Designing a helical minibinder against ribosomal RNA small subunit methyltransferase G

A surface that mixes oily and charged side chains sets a binder two tasks at once: it must cover the nonpolar groups, and it must leave the charges with either water or a partner. This site on ribosomal RNA small subunit methyltransferase G from Myxococcia posed that problem, with leucines and a phenylalanine lying among arginines, glutamates and glutamines. Every structure and every effect described here was computed by prediction, not measured.

The target sequence: MTEHSARSDLERTCAEFELPFPGLLAEQLGTMLEVIAQGAAATNLVGDPSPAGVAEHVLEALVVAACWRSVHQDPAVIADIGAGAGIAAFTYALIWPQVVVYAVEPRRLRAEFIALASQRLAVANRVIVVQKSLASAVQTAALPANVQLADARAVWPASEWLPRALPLIGNDGLVALHVKGPIREAEQALAVGVEVAAARQVPGPRGNAVLLVMIRP

The starting binder, 63 residues long: SKEEIIKKLKKIIGNLFKAAINLDQIKDEHGKENPELAKEIDKAIESLLEAIRAVDKALKIVS

Folding the sequences together gives this model.
Amino acid sequence: MTEHSARSDLERTCAEFELPFPGLLAEQLGTMLEVIAQGAAATNLVGDPSPAGVAEHVLEALVVAACWRSVHQDPAVIADIGAGAGIAAFTYALIWPQVVVYAVEPRRLRAEFIALASQRLAVANRVIVVQKSLASAVQTAALPANVQLADARAVWPASEWLPRALPLIGNDGLVALHVKGPIREAEQALAVGVEVAAARQVPGPRGNAVLLVMIRP
Amino acid sequence: SKEEIIKKLKKIIGNLFKAAINLDQIKDEHGKENPELAKEIDKAIESLLEAIRAVDKALKIVS
Repeated sequence: MTEHSARSDLERTCAEFELPFPGLLAEQLGTMLEVIAQGAAATNLVGDPSPAGVAEHVLEALVVAACWRSVHQDPAVIADIGAGAGIAAFTYALIWPQVVVYAVEPRRLRAEFIALASQRLAVANRVIVVQKSLASAVQTAALPANVQLADARAVWPASEWLPRALPLIGNDGLVALHVKGPIREAEQALAVGVEVAAARQVPGPRGNAVLLVMIRP
Repeated sequence: SKEEIIKKLKKIIGNLFKAAINLDQIKDEHGKENPELAKEIDKAIESLLEAIRAVDKALKIVS
């Protein structure tokens, strides 16, 4: 799939499902696709570096964002765990101009790529690369105390991600769960005391469904 | 031309990342049983990352 075709498909999906696609993201999408393509070797460790593959990851982040916006104003602080090539972190920085995203990525080459790409996307001051495992980042206080949104991509199943993510978020913070099946089944599988604050599903190759969850007070 | 220089510098950055990834794959496959190989590969990767940063600075200058 070409860059133009992938952009057009993404724009159409965002219009149909009322996902955020602000001017800054639209302006920088081409640069993002170009930078990922040029650093493809680093991104090949985690997925499809083609325009279609990048657009799919952008879409996943936009579904999270739409879900967040249904219950909150723009976040100030996001933790993106297992950031890979940085696509989600860049997307958040491009749709929310005041957000700071902590891109946690333990692999040296991936972390270096995120830093380089953030400079080309002009978001280097808002995408903070943390080259550590999540456990090490917590142990060394490399993440802020009041993360509002904690997100991870295909690093852990939900049962393992939730216990790791819940300590990161503040009182009003939410954890993003990416699910492949029906949202109702995912909600029923949640541990007692976990509350779903919002849910959103958009058709896509990977089943773009998101739950935003917290511990019930 | 400016555009030609930019295109060449971007290609060089991509090739340097590719080399670093290939080295890292050798380390992943053989590094546990050969720690000295892993150590030299890590040195090579660090040198490639320094080169990438330098070429990126050159790209910013031309841009």

The binder met the target with two helices. From the first, Phe17, Ala20 and Ile21 covered a nonpolar patch that included the target's Leu109, Phe113 and Leu116. The second formed salt bridges with the target's Arg108, Glu112 and Arg120. Each round began from the best design so far, and only improvements were carried forward.

Round 1 tried L49R in the binder's second helix, where leucine lay against the target's Arg108, Leu109 and Glu112. Predicted binding was weaker. The variant could not be placed reliably, so its contacts were unknown, but a new positive charge beside Arg108 may have been a poor trade for nonpolar packing.

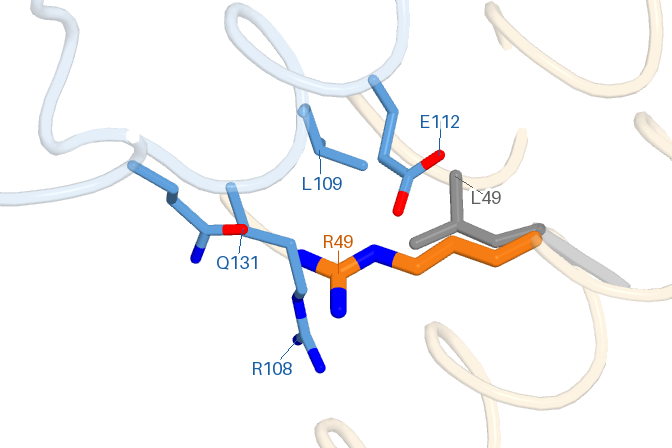
L49R laid onto the earlier pose, with the old side chain gray, the new one orange, and target residues Arg108, Leu109, Glu112 and Gln131 blue. Throughout, dashed lines are the polar contacts of just the one model drawn; the description keeps to bonds found in a majority of the models.

Round 2 made A20R in the first helix, replacing an alanine that touched the target's Leu109. Computed binding went down. No trustworthy arrangement emerged, and a plausible reading is that a long, charged side chain did not fit where a methyl group had met leucine.

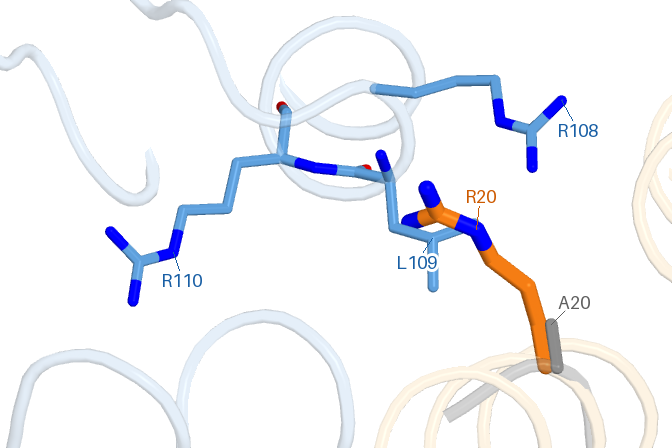
A20R overlaid on the earlier pose, near target residues Arg108, Leu109 and Arg110.

Round 3 combined F17I/L59N. The binder's Phe17 rested on the target's Phe113 and Leu116, while Leu59, late in the second helix, only grazed the target's Arg120. The modelled interaction got weaker, and the binder's position became uncertain. Losing the broad aromatic ring may have cost packing, although the two swaps could not be judged separately.

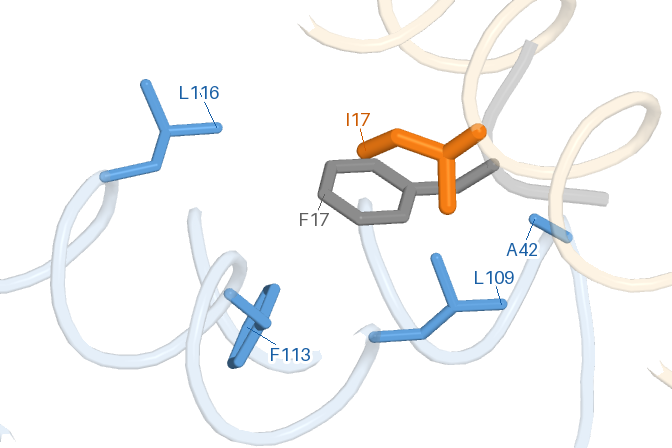
F17I with target residues Ala42, Leu109, Phe113 and Leu116.

Round 4 introduced R53W/D56N in the second helix. Arg53 had a salt bridge to the target's Glu112, and Asp56 had one to the target's Arg120 while also touching Leu116. Predicted binding was stronger, and both swaps were kept. Trp53 hydrogen-bonded to Glu112 and lay across the target's Ala115, Leu116 and Gln119. Asn56 stayed against Leu116 and hydrogen-bonded to Gln119. Elsewhere in the binder, Leu59 settled onto Arg120, Phe17 left Leu116, and Lys60 lost its hydrogen bond to Gln119. Tryptophan offers a wide nonpolar face together with a hydrogen bond donor, which probably suited this mixed surface, but the gain belonged to the pair.

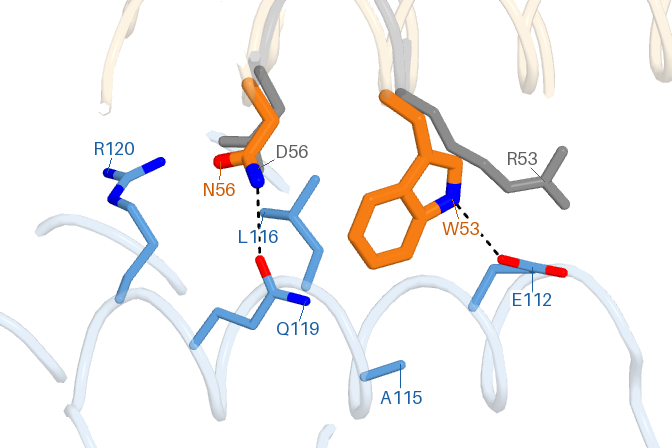
R53W/D56N with target residues Glu112, Ala115, Leu116, Gln119 and Arg120.

Round 5 reversed a charge near the end of the second helix with K60D. The lysine now only brushed the target's Gln119. Computed binding went up, and the swap joined the best design so far. Asp60 made no consistent contact, so the contacts did not explain the gain. A negative charge may simply have been more welcome in the neighborhood of the target's Arg120.

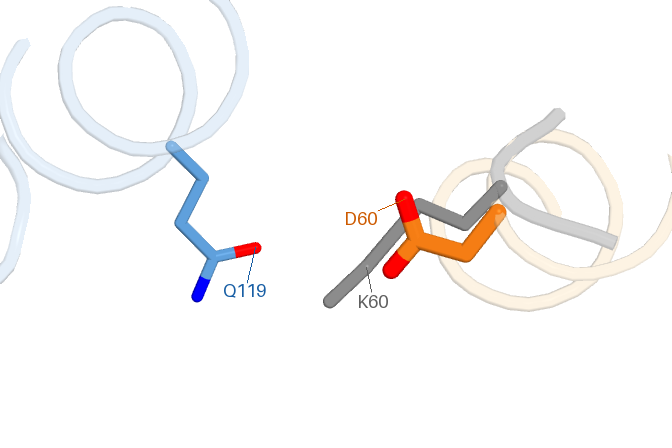
K60D with target residue Gln119.

Round 6 changed both helices with I13R/L49Y. Ile13 sat against the target's Leu116, and Leu49 against its Arg108, Leu109 and Glu112. The pair was expected to hurt binding badly, and it yielded no dependable model of the complex. A charge pressed against leucine, an oversized ring at position 49, or both could have been responsible.

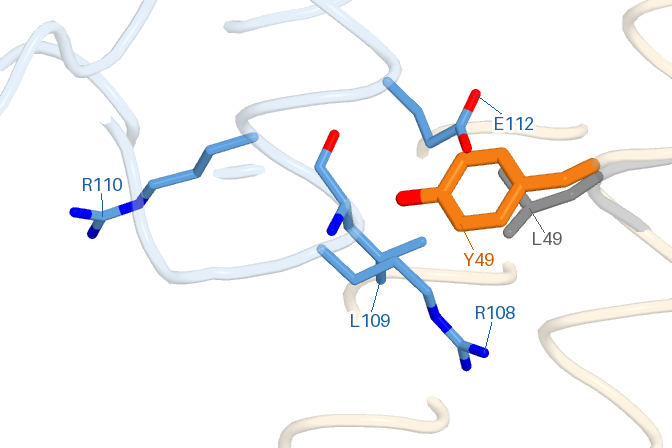
L49Y overlaid on the earlier pose, near target residues Arg108, Leu109, Arg110 and Glu112.

Round 7 tested N56Y, replacing the asparagine that touched the target's Leu116 and hydrogen-bonded to its Gln119. The modelled interaction got far weaker. Tyr56 lay against Leu116 and Arg120 and hydrogen-bonded to the target's Gln38 instead. The binder's Phe17 gained contact with the target's Gly39 and Leu116, and the binder's Ile52 also reached Leu116. Extra contacts therefore did not guarantee a better design. Perhaps the lost bond to Gln119 mattered more, or the ring disturbed how the helices sat.

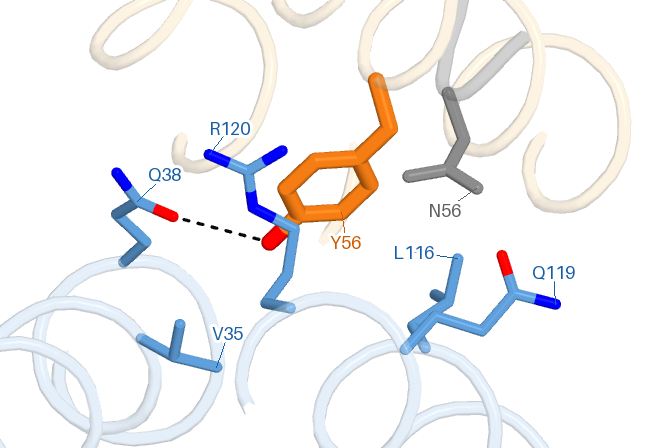
N56Y with target residues Val35, Gln38, Leu116, Gln119 and Arg120.

Round 8 made L49I, at the leucine that met the target's Arg108, Leu109 and Glu112. Predicted binding was about the same, so leucine stayed. Ile49 touched the same residues. Together with the arginine result, this suggested that a medium-sized nonpolar side chain mattered more here than its exact branching.

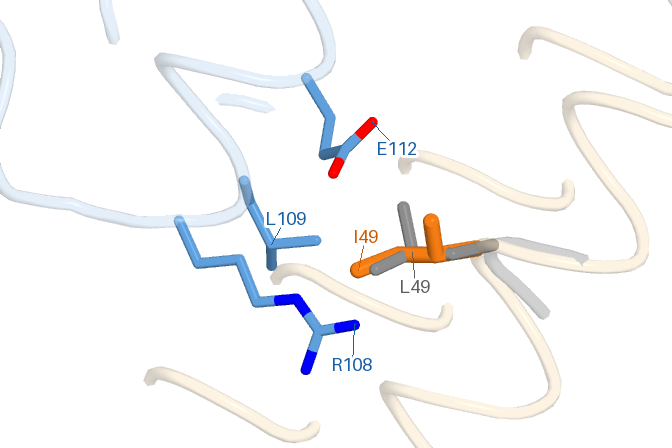
L49I with target residues Arg108, Leu109 and Glu112.

Round 9 paired W53T/N56F. Between them, the old residues hydrogen-bonded to the target's Glu112 and Gln119 and covered its Ala115 and Leu116. Computed binding went down sharply, with no clear placement of the binder. Threonine is probably too small to cover what tryptophan did, and phenylalanine lacks asparagine's hydrogen-bonding amide, so either swap could have done the damage.

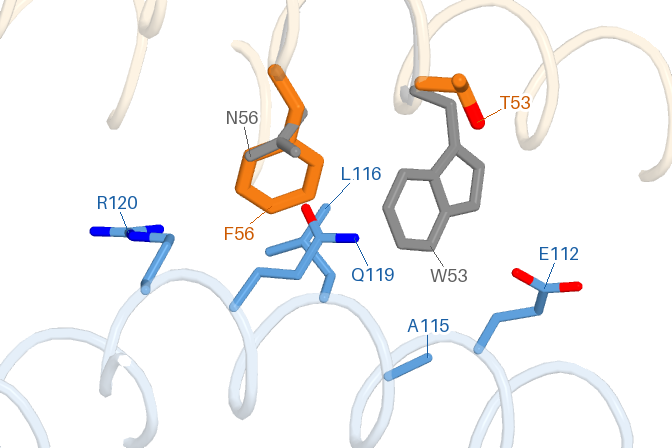
W53T/N56F overlaid on the earlier pose, near target residues Glu112, Ala115, Leu116, Gln119 and Arg120.

Round 10 placed two threonines in the first helix with K10T/F17T. Lys10 formed a salt bridge with the target's Glu34, and Phe17 leaned on the target's Phe113. Predicted binding was much weaker. Thr10 only skimmed the target's Glu34, Gln38 and Arg120, and Thr17 scarcely reached its Gly39. Both side chains seemed too short to span the gap, though their shares of the loss were unknown.

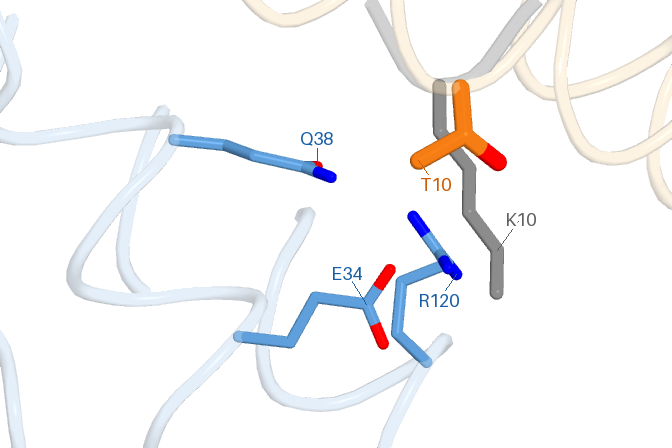
K10T with target residues Glu34, Gln38 and Arg120.

Round 11 tried N56L, again exchanging the amide that met the target's Leu116 and Gln119. This swap made the modelled interaction far weaker and left the bound arrangement unresolved. Leucine is fairly close to asparagine in size, so bulk alone was an unlikely explanation. The leucine and tyrosine results together pointed to a need for a compact polar group near Gln119.

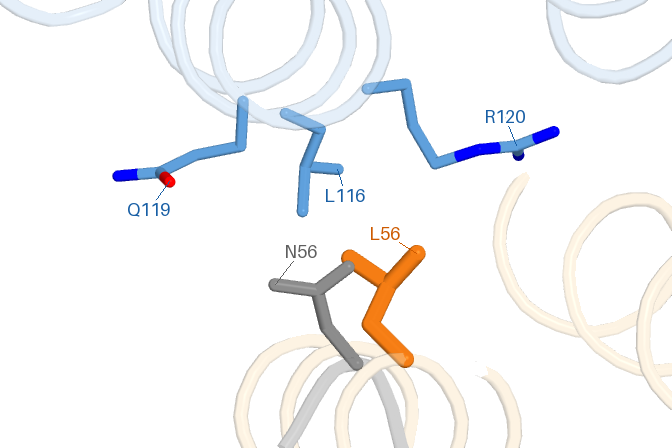
N56L with target residues Leu116, Gln119 and Arg120.

Round 12 made E46W in the second helix, where glutamate formed a salt bridge with the target's Arg108. A large fall in computed binding followed, and the new contacts could not be established. Tryptophan can stack against arginine, but here it apparently could not substitute for an opposite charge.

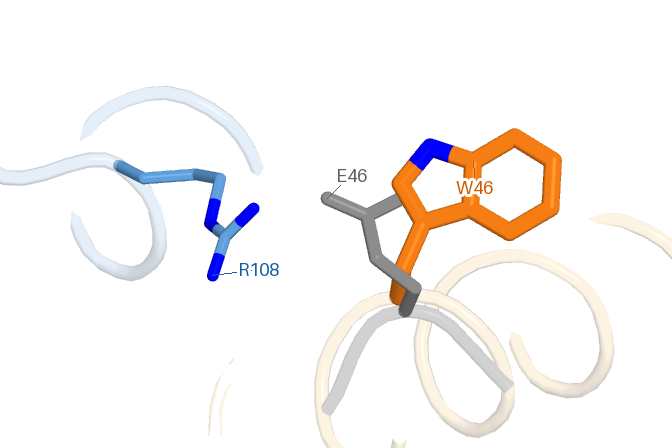
E46W with target residue Arg108.

Round 13 tested D24L in the first helix, at an aspartate lying against the target's Leu109. The swap was expected to hurt greatly. There was no reliable structure to inspect, and the old contact did not explain the loss, since two leucines usually pack well together. The negative charge may have been useful near the target's Arg107 and Arg108.

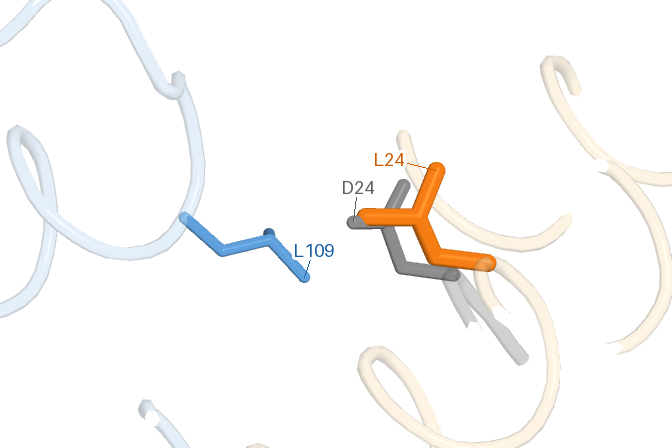
D24L with target residue Leu109.

Round 14 combined I52V/L59K in the second helix. Ile52 made only glancing contact with the target's Leu116, as did Leu59 with the target's Arg120. Predicted binding was far weaker, and the binder found no convincing position. Lysine may have repelled Arg120, or valine may have loosened the packing between the binder's helices, but neither swap was tested alone.

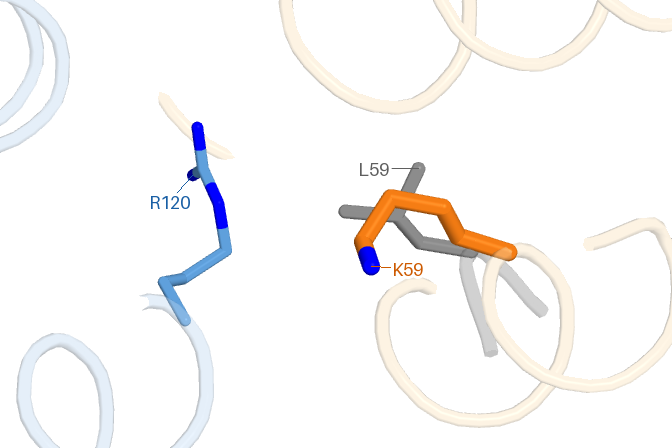
L59K with target residue Arg120.

Round 15 made K10Y in the first helix, replacing the lysine that lay against the target's Glu34 and formed a salt bridge with it. The modelled interaction got much stronger, and the swap was kept. Tyr10 nestled against the target's Glu34, Val35, Gln38 and Arg120. The binder's Lys7 gained contact with Gln38, while its Leu49 lost contact with Arg108. The ring bridged two target helices, and that broad packing probably outweighed a salt bridge that had to compete with water.

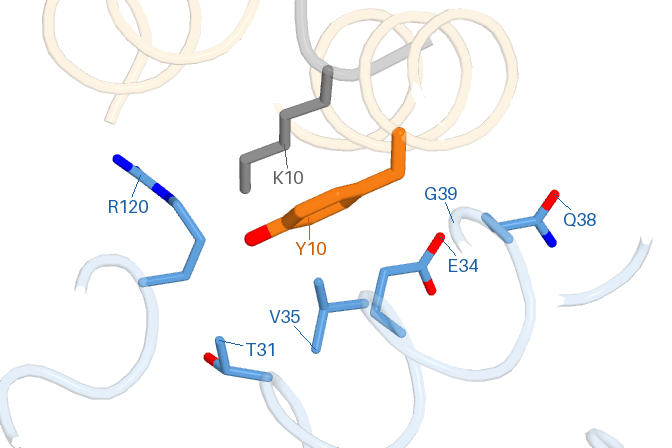
K10Y with target residues Thr31, Glu34, Val35, Gln38, Gly39 and Arg120.

The best design overall carried K10Y/R53W/D56N/K60D. Its predicted binding was far stronger than that of the start, and its interface was modelled with confidence.

The final sequence: SKEEIIKKLYKIIGNLFKAAINLDQIKDEHGKENPELAKEIDKAIESLLEAIWAVNKALDIVS

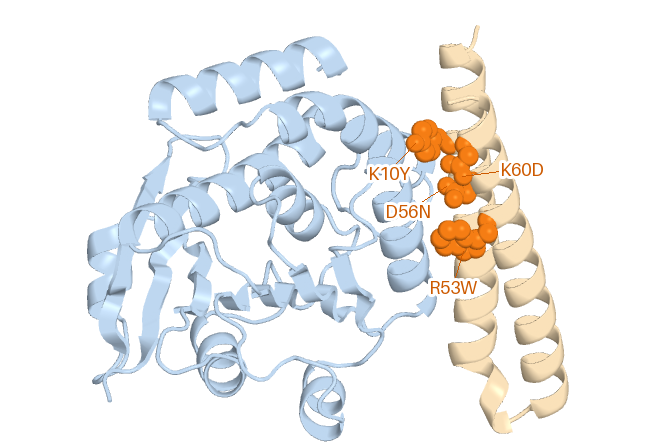
The whole final complex, with the target pale blue, the binder pale orange, and the side chains that differ from the start as orange spheres.

For this target, the predictions favored a nonpolar center flanked by aromatic side chains. The center consisted of binder Ile13, Phe17, a small Ala20, Ile21 and leucine or isoleucine at 49, which together covered the target's Leu109, Phe113 and Leu116. Binder Tyr10, the largest gain from a single swap, packed around the target's Val35 and Gln38. Binder Trp53 and a compact, polar Asn56, favored as a pair, added packing and hydrogen bonds to the target's Glu112 and Gln119.

Around the rim, the predictions favored acidic residues facing the target's arginines. In the final model, binder Asp28, Glu46 and Asp60 paired with Arg107, Arg108 and Arg120, respectively, and Arg120 also met binder Leu59 and Ser63. The predictions argued against arginine at binder positions 20 and 49, leucine or an aromatic ring at 56, and nonpolar replacements for Asp24 or Glu46. Shrinking Phe17 or adding positive charge at 13 or 59 also looked unfavorable, though that evidence came only from paired swaps.